Editing a minibinder against a COMM domain-containing protein

The target is a COMM domain-containing protein from Dermatophagoides, possibly a single domain of it.

Target sequence: MAVNFQQLNEWTNDLLNEFFNRILDVCCDMYVIDLQQSKQYYLDDQFYNQFPIDKDTLIILSEHMIQFFLTNVSQDSLNDFTKKEELDENVTRIATECLRIRRLQLFKAIAFRAASSRHGYLDNYDWSLVQVVCNDQMASMQSLLVKLTLVIVGADQQRRTLSIEMNKLELSSFIQILQLAEKDLQEQLLCKDVANLIVA

Starting binder sequence: GKRPLQPDDNSTGFVLIMENYLVRVKVREDDGDTVITIYAQPITPDLDPNADPVIDEDQDPNEVTPVGDGVQVVVRLR

Structure prediction before any mutation:
Amino acid sequence: MAVNFQQLNEWTNDLLNEFFNRILDVCCDMYVIDLQQSKQYYLDDQFYNQFPIDKDTLIILSEHMIQFFLTNVSQDSLNDFTKKEELDENVTRIATECLRIRRLQLFKAIAFRAASSRHGYLDNYDWSLVQVVCNDQMASMQSLLVKLTLVIVGADQQRRTLSIEMNKLELSSFIQILQLAEKDLQEQLLCKDVANLIVA
Amino acid sequence: GKRPLQPDDNSTGFVLIMENYLVRVKVREDDGDTVITIYAQPITPDLDPNADPVIDEDQDPNEVTPVGDGVQVVVRLR
Repeated sequence: MAVNFQQLNEWTNDLLNEFFNRILDVCCDMYVIDLQQSKQYYLDDQFYNQFPIDKDTLIILSEHMIQFFLTNVSQDSLNDFTKKEELDENVTRIATECLRIRRLQLFKAIAFRAASSRHGYLDNYDWSLVQVVCNDQMASMQSLLVKLTLVIVGADQQRRTLSIEMNKLELSSFIQILQLAEKDLQEQLLCKDVANLIVA
Repeated sequence: GKRPLQPDDNSTGFVLIMENYLVRVKVREDDGDTVITIYAQPITPDLDPNADPVIDEDQDPNEVTPVGDGVQVVVRLR
């Protein structure tokens, strides 16, 4: 289906910013993993009613723009797109700025969605303290447990609950090893140019 | 031994994002213990989110080991 993006050349800067930012909201929201659900949340009737274009055409434009951003994070790809679609310099400037601000967030969202489709994702978590009191005459066996409950949505879209219990020593060790891992990752990043993640 | 990090019938896996890291977690039962394997890697242009990184499930608990461009941690809980 041929899609005419040239109507964007007639829109005000406010409308262009609203359009590109809302499309990027759909793409970048990692808390809404299901892309169809993200579209429904961000592209509601209030969104569609503010543009000087019929709703059906705007839906098609929005879909193509979402798919473009989900597959192309580079400035070169955006430049090729705007040239191919004959978008004027003002539209290109606004789209470029919107993408520049959101590029890292977009890349994270693309990576997260791809990885979660293979491994599942953490939907929710909760923790509680459980005091275990031994039923003997020596209260020296009293201990505290941390119960961590994870709600995981697997790649098969099945919801699972996973419970992990830790005593005080295990929790302290767990926290300590995670802090060491974070330190090692930060040191590795200092040896790499993380800014290159944004360039393209 | 060393094997790709991927879900199977004897484990539960999931991912999350922490700052600029993609974190993959696999939880399995081994001989009555809960074994949690965590692999964290920076999100860079070289990242292939569809690849299953190779991890060492026999790594000693409570060590942080560099693996590829990330780190691996294994936690064993009784």

All structures and binding effects described here are computed predictions, not measurements.

The first round makes the edit S11T in the starting design, which serves as the template. Binder Ser11, in strand 2, has no steady contact with the target. The binder with S11T is predicted to be a hit comparable to the template. Thr11 makes no steady contact either, so the added methyl group probably has nothing to act on. The template stays.

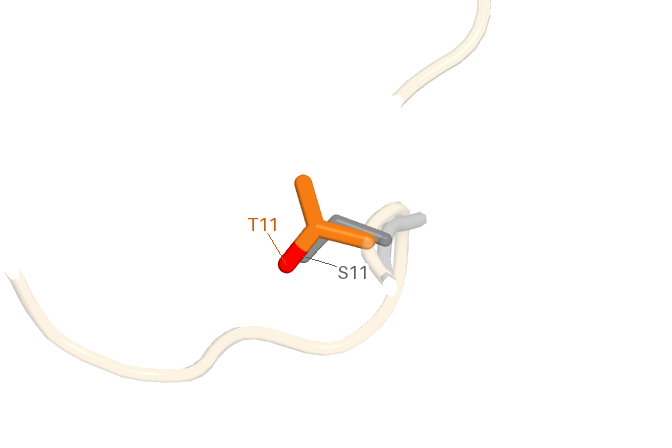
S11T, with no target residue near enough to draw; close-ups show the old side chain in gray, the new one in orange and target residues in blue. Dashes in these pictures mark polar contacts in a single prediction; the description keeps to bonds found in a majority of the models.

Round 2 tries P45R. Binder Pro45 lies in a loop against target Asn196 and Leu197. The complex with this variant is predicted to bind about as tightly as the template's. Arg45 hydrogen-bonds to the backbone of target Ala195, forms a backbone-to-backbone hydrogen bond with Asn196 and rests on Ile198. These contacts may simply offset the ones given up, and the edit is not kept.

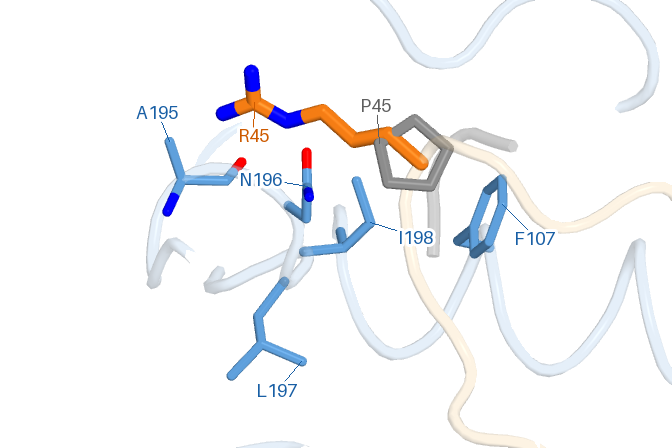
P45R beside target Phe107 and Ala195 through Ile198.

Round 3 combines F14M and V73H. Binder Phe14, in strand 2, sits among target Tyr121, Leu122, Leu150 and Ile152, while binder Val73, in strand 7, touches target Ile177. The pair is predicted to impair binding and is dropped. Both new residues keep the same neighbors. Elsewhere, binder Leu5, Gln6 and Tyr21 gain contacts, but binder Asp52 loses its bonds to target Arg118 and His119, and binder Arg78 its bond to target Glu170. Methionine may fill the hydrophobic site less well than a flat ring, or polar histidine may suit Ile177 poorly; the effects cannot be separated.

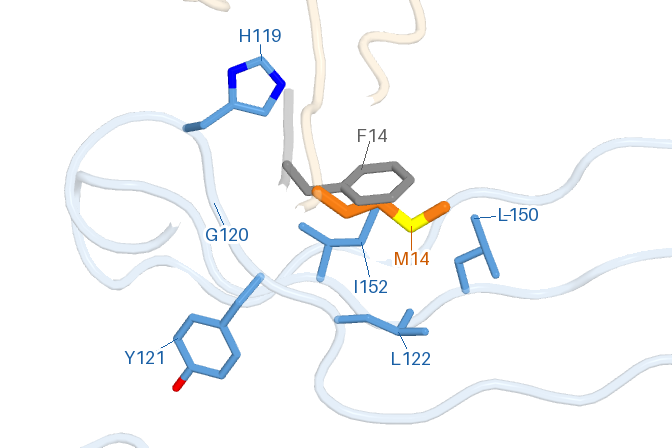
F14M among target Tyr121, Leu122, Leu150 and Ile152.

Round 4 makes V15S and I17R, both in strand 2. Binder Val15 contacts target Phe112, Ala115, Ser116 and His119 and pairs its backbone with Gly120, and binder Ile17 lies against target Met30 and Phe112. This binder is a weaker predicted hit than the template, which stays. Ser15 preserves the backbone bond but otherwise touches only Ala115. Arg17 keeps the old partners and adds target Lys108, a like charge. Putting polar groups on this largely hydrophobic surface is the likely cost, though neither edit can be blamed alone.

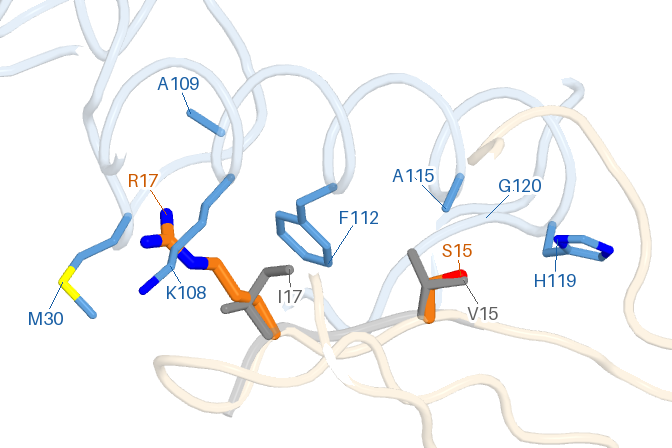
V15S and I17R near target Met30, Lys108, Phe112, Ala115 and Gly120.

Round 5 makes I17L alone, at the binder position facing target Met30 and Phe112. The modelled complex binds about as tightly as the template's. Leu17 retains both partners, and binder Leu16 and Leu22 pick up target Leu122 and Phe112, respectively. The site seems to accept either branching pattern in a hydrophobic side chain of this size. The template keeps Ile17.

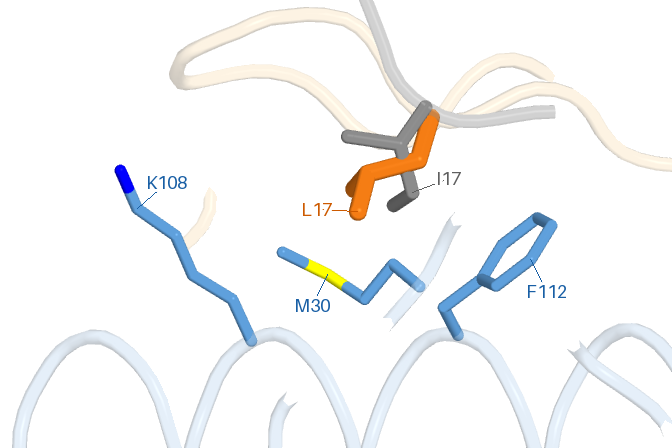
I17L with target Met30, Lys108 and Phe112.

Round 6 tries E19D. Binder Glu19, in a loop, hydrogen-bonds through its backbone to target Lys108 and lies near the like charge of target Glu182. The edit leaves predicted binding about where it was and is not kept. Asp19 shows both features too, while binder Pro45 slips off target Leu197. Shortening the side chain probably matters little because the bond uses the backbone and the charge remains.

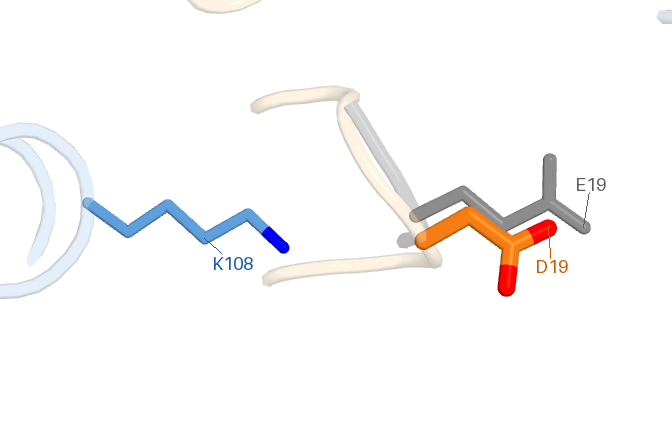
E19D next to target Lys108.

Round 7 makes V27M in strand 3, where binder Val27 touches target Leu162. The binder with V27M comes out as a comparable predicted hit. Met27 reaches further, adding target Leu150 and Ile164, but binder Ile36 loses its own contact with Ile164. The longer chain may just take over space that a neighbor already covered. The template is unchanged.

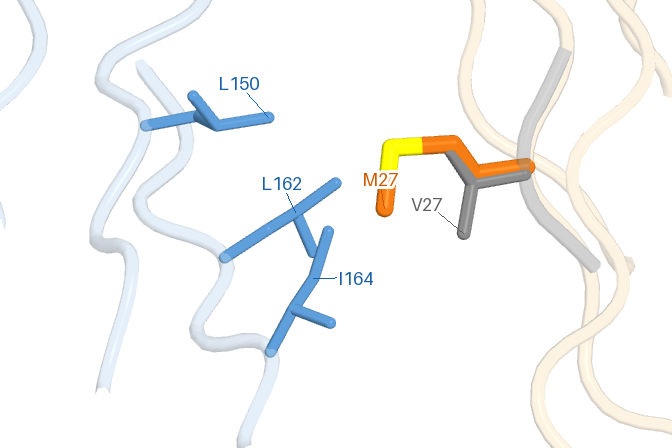
V27M with target Leu150, Leu162 and Ile164.

Round 8 pairs two loop edits, P45T and D69P. Binder Pro45 rests on target Asn196 and Leu197, and binder Asp69 only grazes target Gln188 and Lys192. The complex is expected to be about as tight as the template's, so neither edit carries forward. Thr45 bonds backbone to backbone with Asn196 and lies against it and Ile198, while Pro69 merely skims target Leu185, Gln188 and Lys192. Both positions appear to be tolerant edges of the interface.

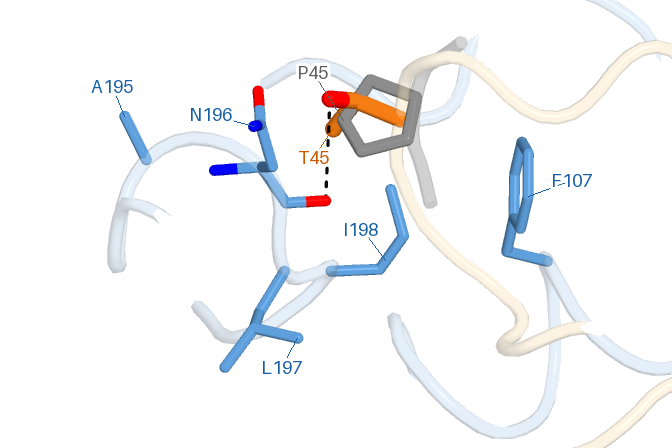
P45T beside target Phe107 and Ala195 through Ile198.

Round 9 combines F14Y and N20V. Binder Phe14 occupies the site formed by target Tyr121, Leu122, Leu150 and Ile152, and binder Asn20, in a loop, hydrogen-bonds to target Lys108. The pair is predicted to impair binding severely and is discarded. The variant cannot be placed on the target with confidence, so its contacts are unknown. A hydroxyl in a hydrophobic site could be costly, as could valine's inability to make the asparagine's side-chain hydrogen bonds, but both explanations are tentative.

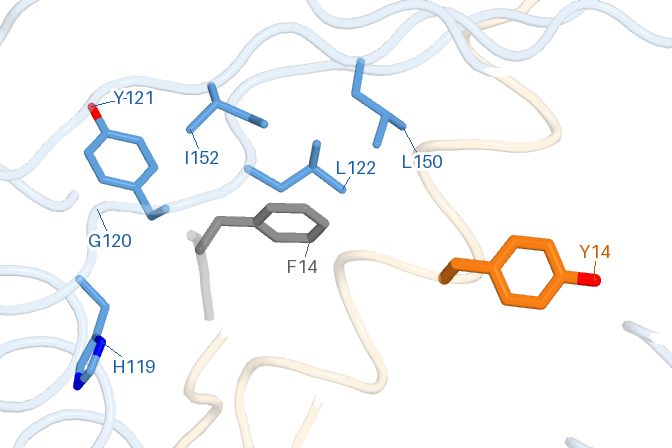
F14Y, laid onto the template's pose, among target Tyr121, Leu122, Leu150 and Ile152.

Round 10 makes P45L and V73L. Binder Pro45 contacts target Asn196 and Leu197, and binder Val73 contacts target Ile177. The resulting binder is predicted to be a hit on a par with the template, which stays. Leu45 shifts to target Arg103 and Phe107, Leu73 stays on Ile177, and binder Ile36 loses target Ile164. Arginine, threonine and leucine have all appeared at position 45 without a clear effect, suggesting that little depends on that side chain.

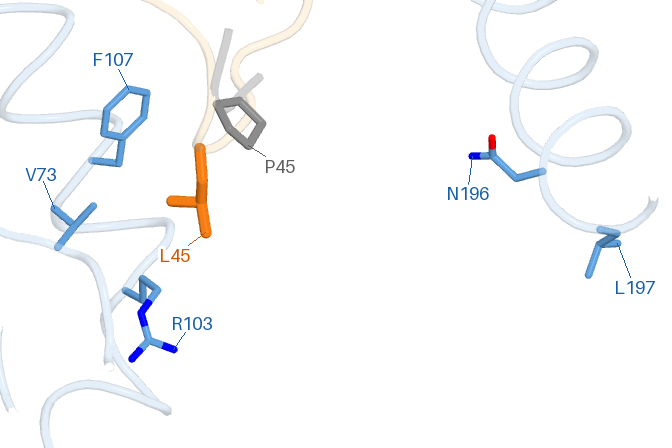
P45L near target Arg103, Phe107, Asn196 and Leu197.

Round 11 tries D69E, lengthening the binder aspartate that sits just at the edge of target Gln188 and Lys192. The computed complex binds about as tightly as the template's. Glu69 reaches far enough to form a salt bridge with Lys192. Such a pair on the rim probably gains little, since water already solvates both charges well. The edit is not kept.

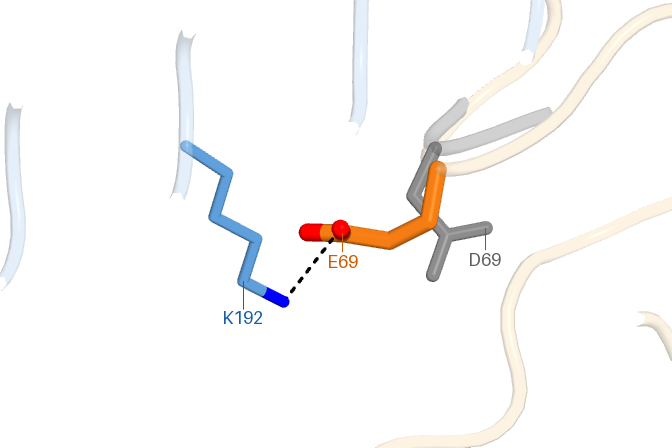
D69E with target Lys192.

Round 12 makes G13V in strand 2. Binder Gly13 has only marginal contact with target His119, Gly120 and Ile152. The edit is predicted to improve binding, and the variant becomes the template. Val13 lies against His119, while binder Val15 trades His119 for target Tyr121 and binder Leu16 meets target Leu122. That last contact has also appeared in variants that gained nothing, so it is an unlikely explanation alone. More plausibly, valine covers surface that glycine left bare and, being beta-branched, steadies the strand that pairs with the target.

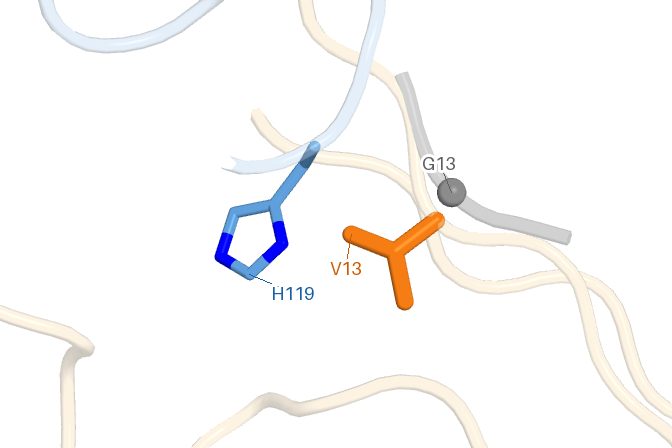
G13V next to target His119.

Round 13 adds V13I and N50R to the new template. Binder Val13 touches target His119, and binder Asn50, in a loop, rests on target Arg118 and hydrogen-bonds to it through the backbone. This binder is a comparable hit by prediction, and neither edit is kept. Ile13 holds the His119 contact, consistent with either beta-branched residue serving there. Arg50 gives up Arg118 for target Ala114, perhaps avoiding the like charge, and binder Leu16 loses target Leu122.

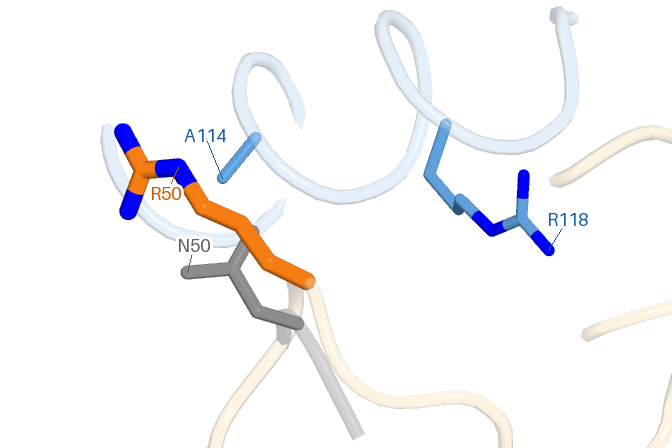
N50R near target Ala114 and Arg118.

Round 14 pairs F14Y with R78Q. Binder Phe14 is set among target Tyr121, Leu122, Leu150 and Ile152, and the binder's terminal Arg78 makes a backbone hydrogen bond to target Glu170. The complex is predicted to bind less tightly than the template's, and the pair is dropped. Both positions keep their partners and binder Asn50 stops resting on target Arg118, so the contacts explain little. Every variant replacing Phe14 has done worse, which suggests a preference for phenylalanine, but each carried another edit. Here, removing a positive charge near Glu170 could also matter.

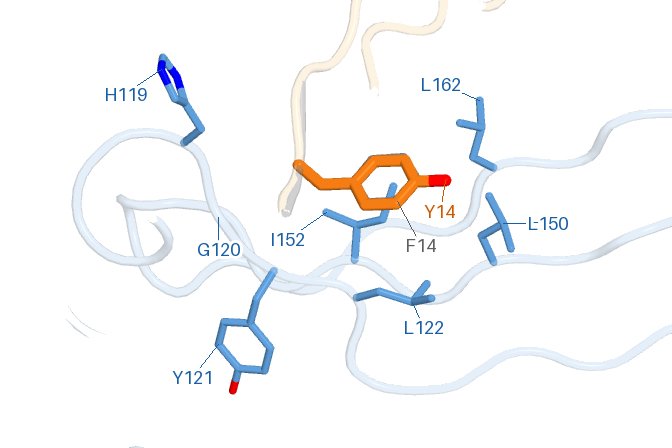
F14Y with target Tyr121, Leu122, Leu150, Ile152 and Leu162.

Round 15 combines L16R and L77Y. Binder Leu16, in strand 2, touches target Leu122, and binder Leu77, in strand 7, touches target Met166 and Glu170. Together the edits impair predicted binding, so the template stays. Arg16 remains on Leu122, and Tyr77 adds target Ile164 to the old partners. However, binder Thr44, Asn50 and Val64 no longer lie against target Leu197, Arg118 and Asp184, respectively. Either a charge beside a leucine or a bulky ring that nudges the binder out of place could be responsible.

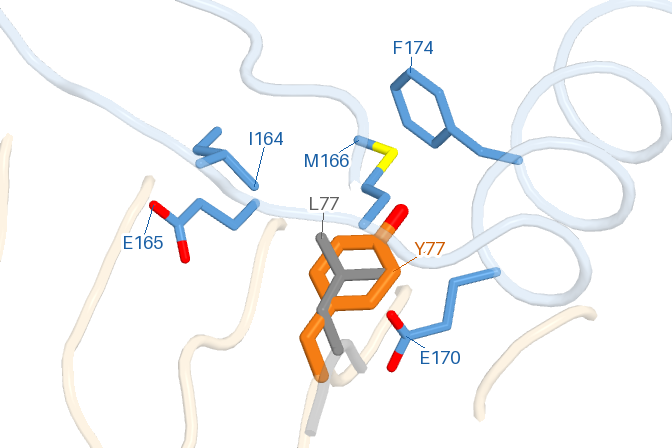
L77Y among target Ile164, Met166, Glu170 and Phe174.

Round 16 tries R24W in strand 3, where binder Arg24 only brushes target Ala115. The binder with R24W is predicted to be a hit much like the template. Trp24 skirts Ala115 and His119 without settling on either. Binder Ile17, Asn20 and Leu22 gain contacts, while binder Thr44 and Asn50 lose some. A large ring alone does not seem enough at this position, and the edit is not kept.

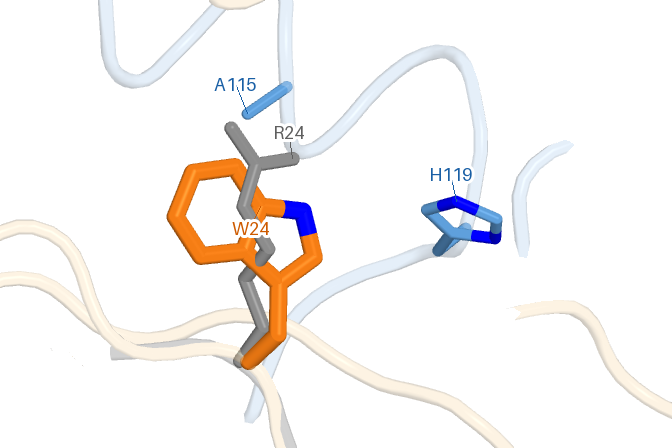
R24W near target Ala115 and His119.

Round 17 makes R24Y and P49V. Binder Arg24 is scarcely in contact with target Ala115, and binder Pro49, in a loop, rests on target Ala111 and Ala114. The complex is predicted to bind more tightly than the template's, and both edits are kept. Tyr24 lies against target Ala115 and His119 and hydrogen-bonds to Arg118. Val49 contacts target Phe107 and Ala111, and its backbone bonds to Arg118, which binder Asn50's no longer does. Binder Leu47 also reaches Phe107, and binder Leu22 moves from Ala115 to Ala111 and Phe112. Tyrosine may supply a fit and a hydroxyl that tryptophan lacked, and removing proline may let the loop settle, but neither edit is isolated.

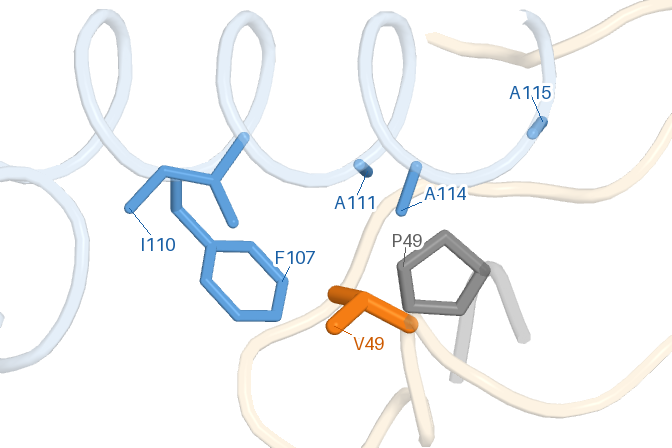
P49V with target Phe107, Ile110, Ala111, Ala114 and Ala115.

The best design overall carries G13V, R24Y and P49V. It is predicted to bind far better than the starting design, with a confidently modelled interface.

Final binder sequence: GKRPLQPDDNSTVFVLIMENYLVYVKVREDDGDTVITIYAQPITPDLDVNADPVIDEDQDPNEVTPVGDGVQVVVRLR

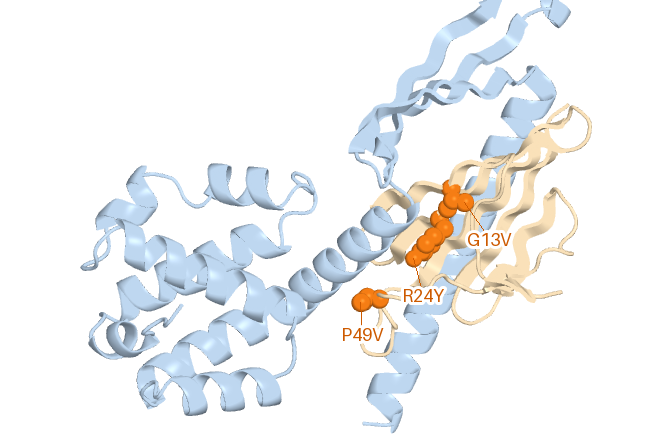
The final complex, with the target in pale blue, the binder in pale orange and side chains that differ from the start as orange spheres.

For this target, the predictions favor a hydrophobic binder strand that pairs, through the backbone of Val15, with target Gly120 and Leu122. On that strand they favor valine or isoleucine at 13 against target His119, phenylalanine at 14 among target Tyr121, Leu122, Leu150 and Ile152, and aliphatic residues at 15 to 17, with 15 and 17 covering target Phe112. Only the gain at 13 is tied to a single edit.

Around the target helix running from Phe107 to His119, they favor binder Tyr24 together with Val49, in a design that retains binder Asp52's salt bridge to target Arg118 and binder Asn20's hydrogen bond to target Lys108. Aliphatic binder residues at 64, 71, 73, 75 and 77 cover the target helix from Glu170 to Leu185, though most of these are untested.

The predictions argue against replacing binder Phe14 or Asn20 and against polar or charged residues at 15 to 17, with the caveat that this evidence comes from paired edits. Changes at binder positions 11, 45 and 69, even a new salt bridge on the rim, bring no clear predicted gain.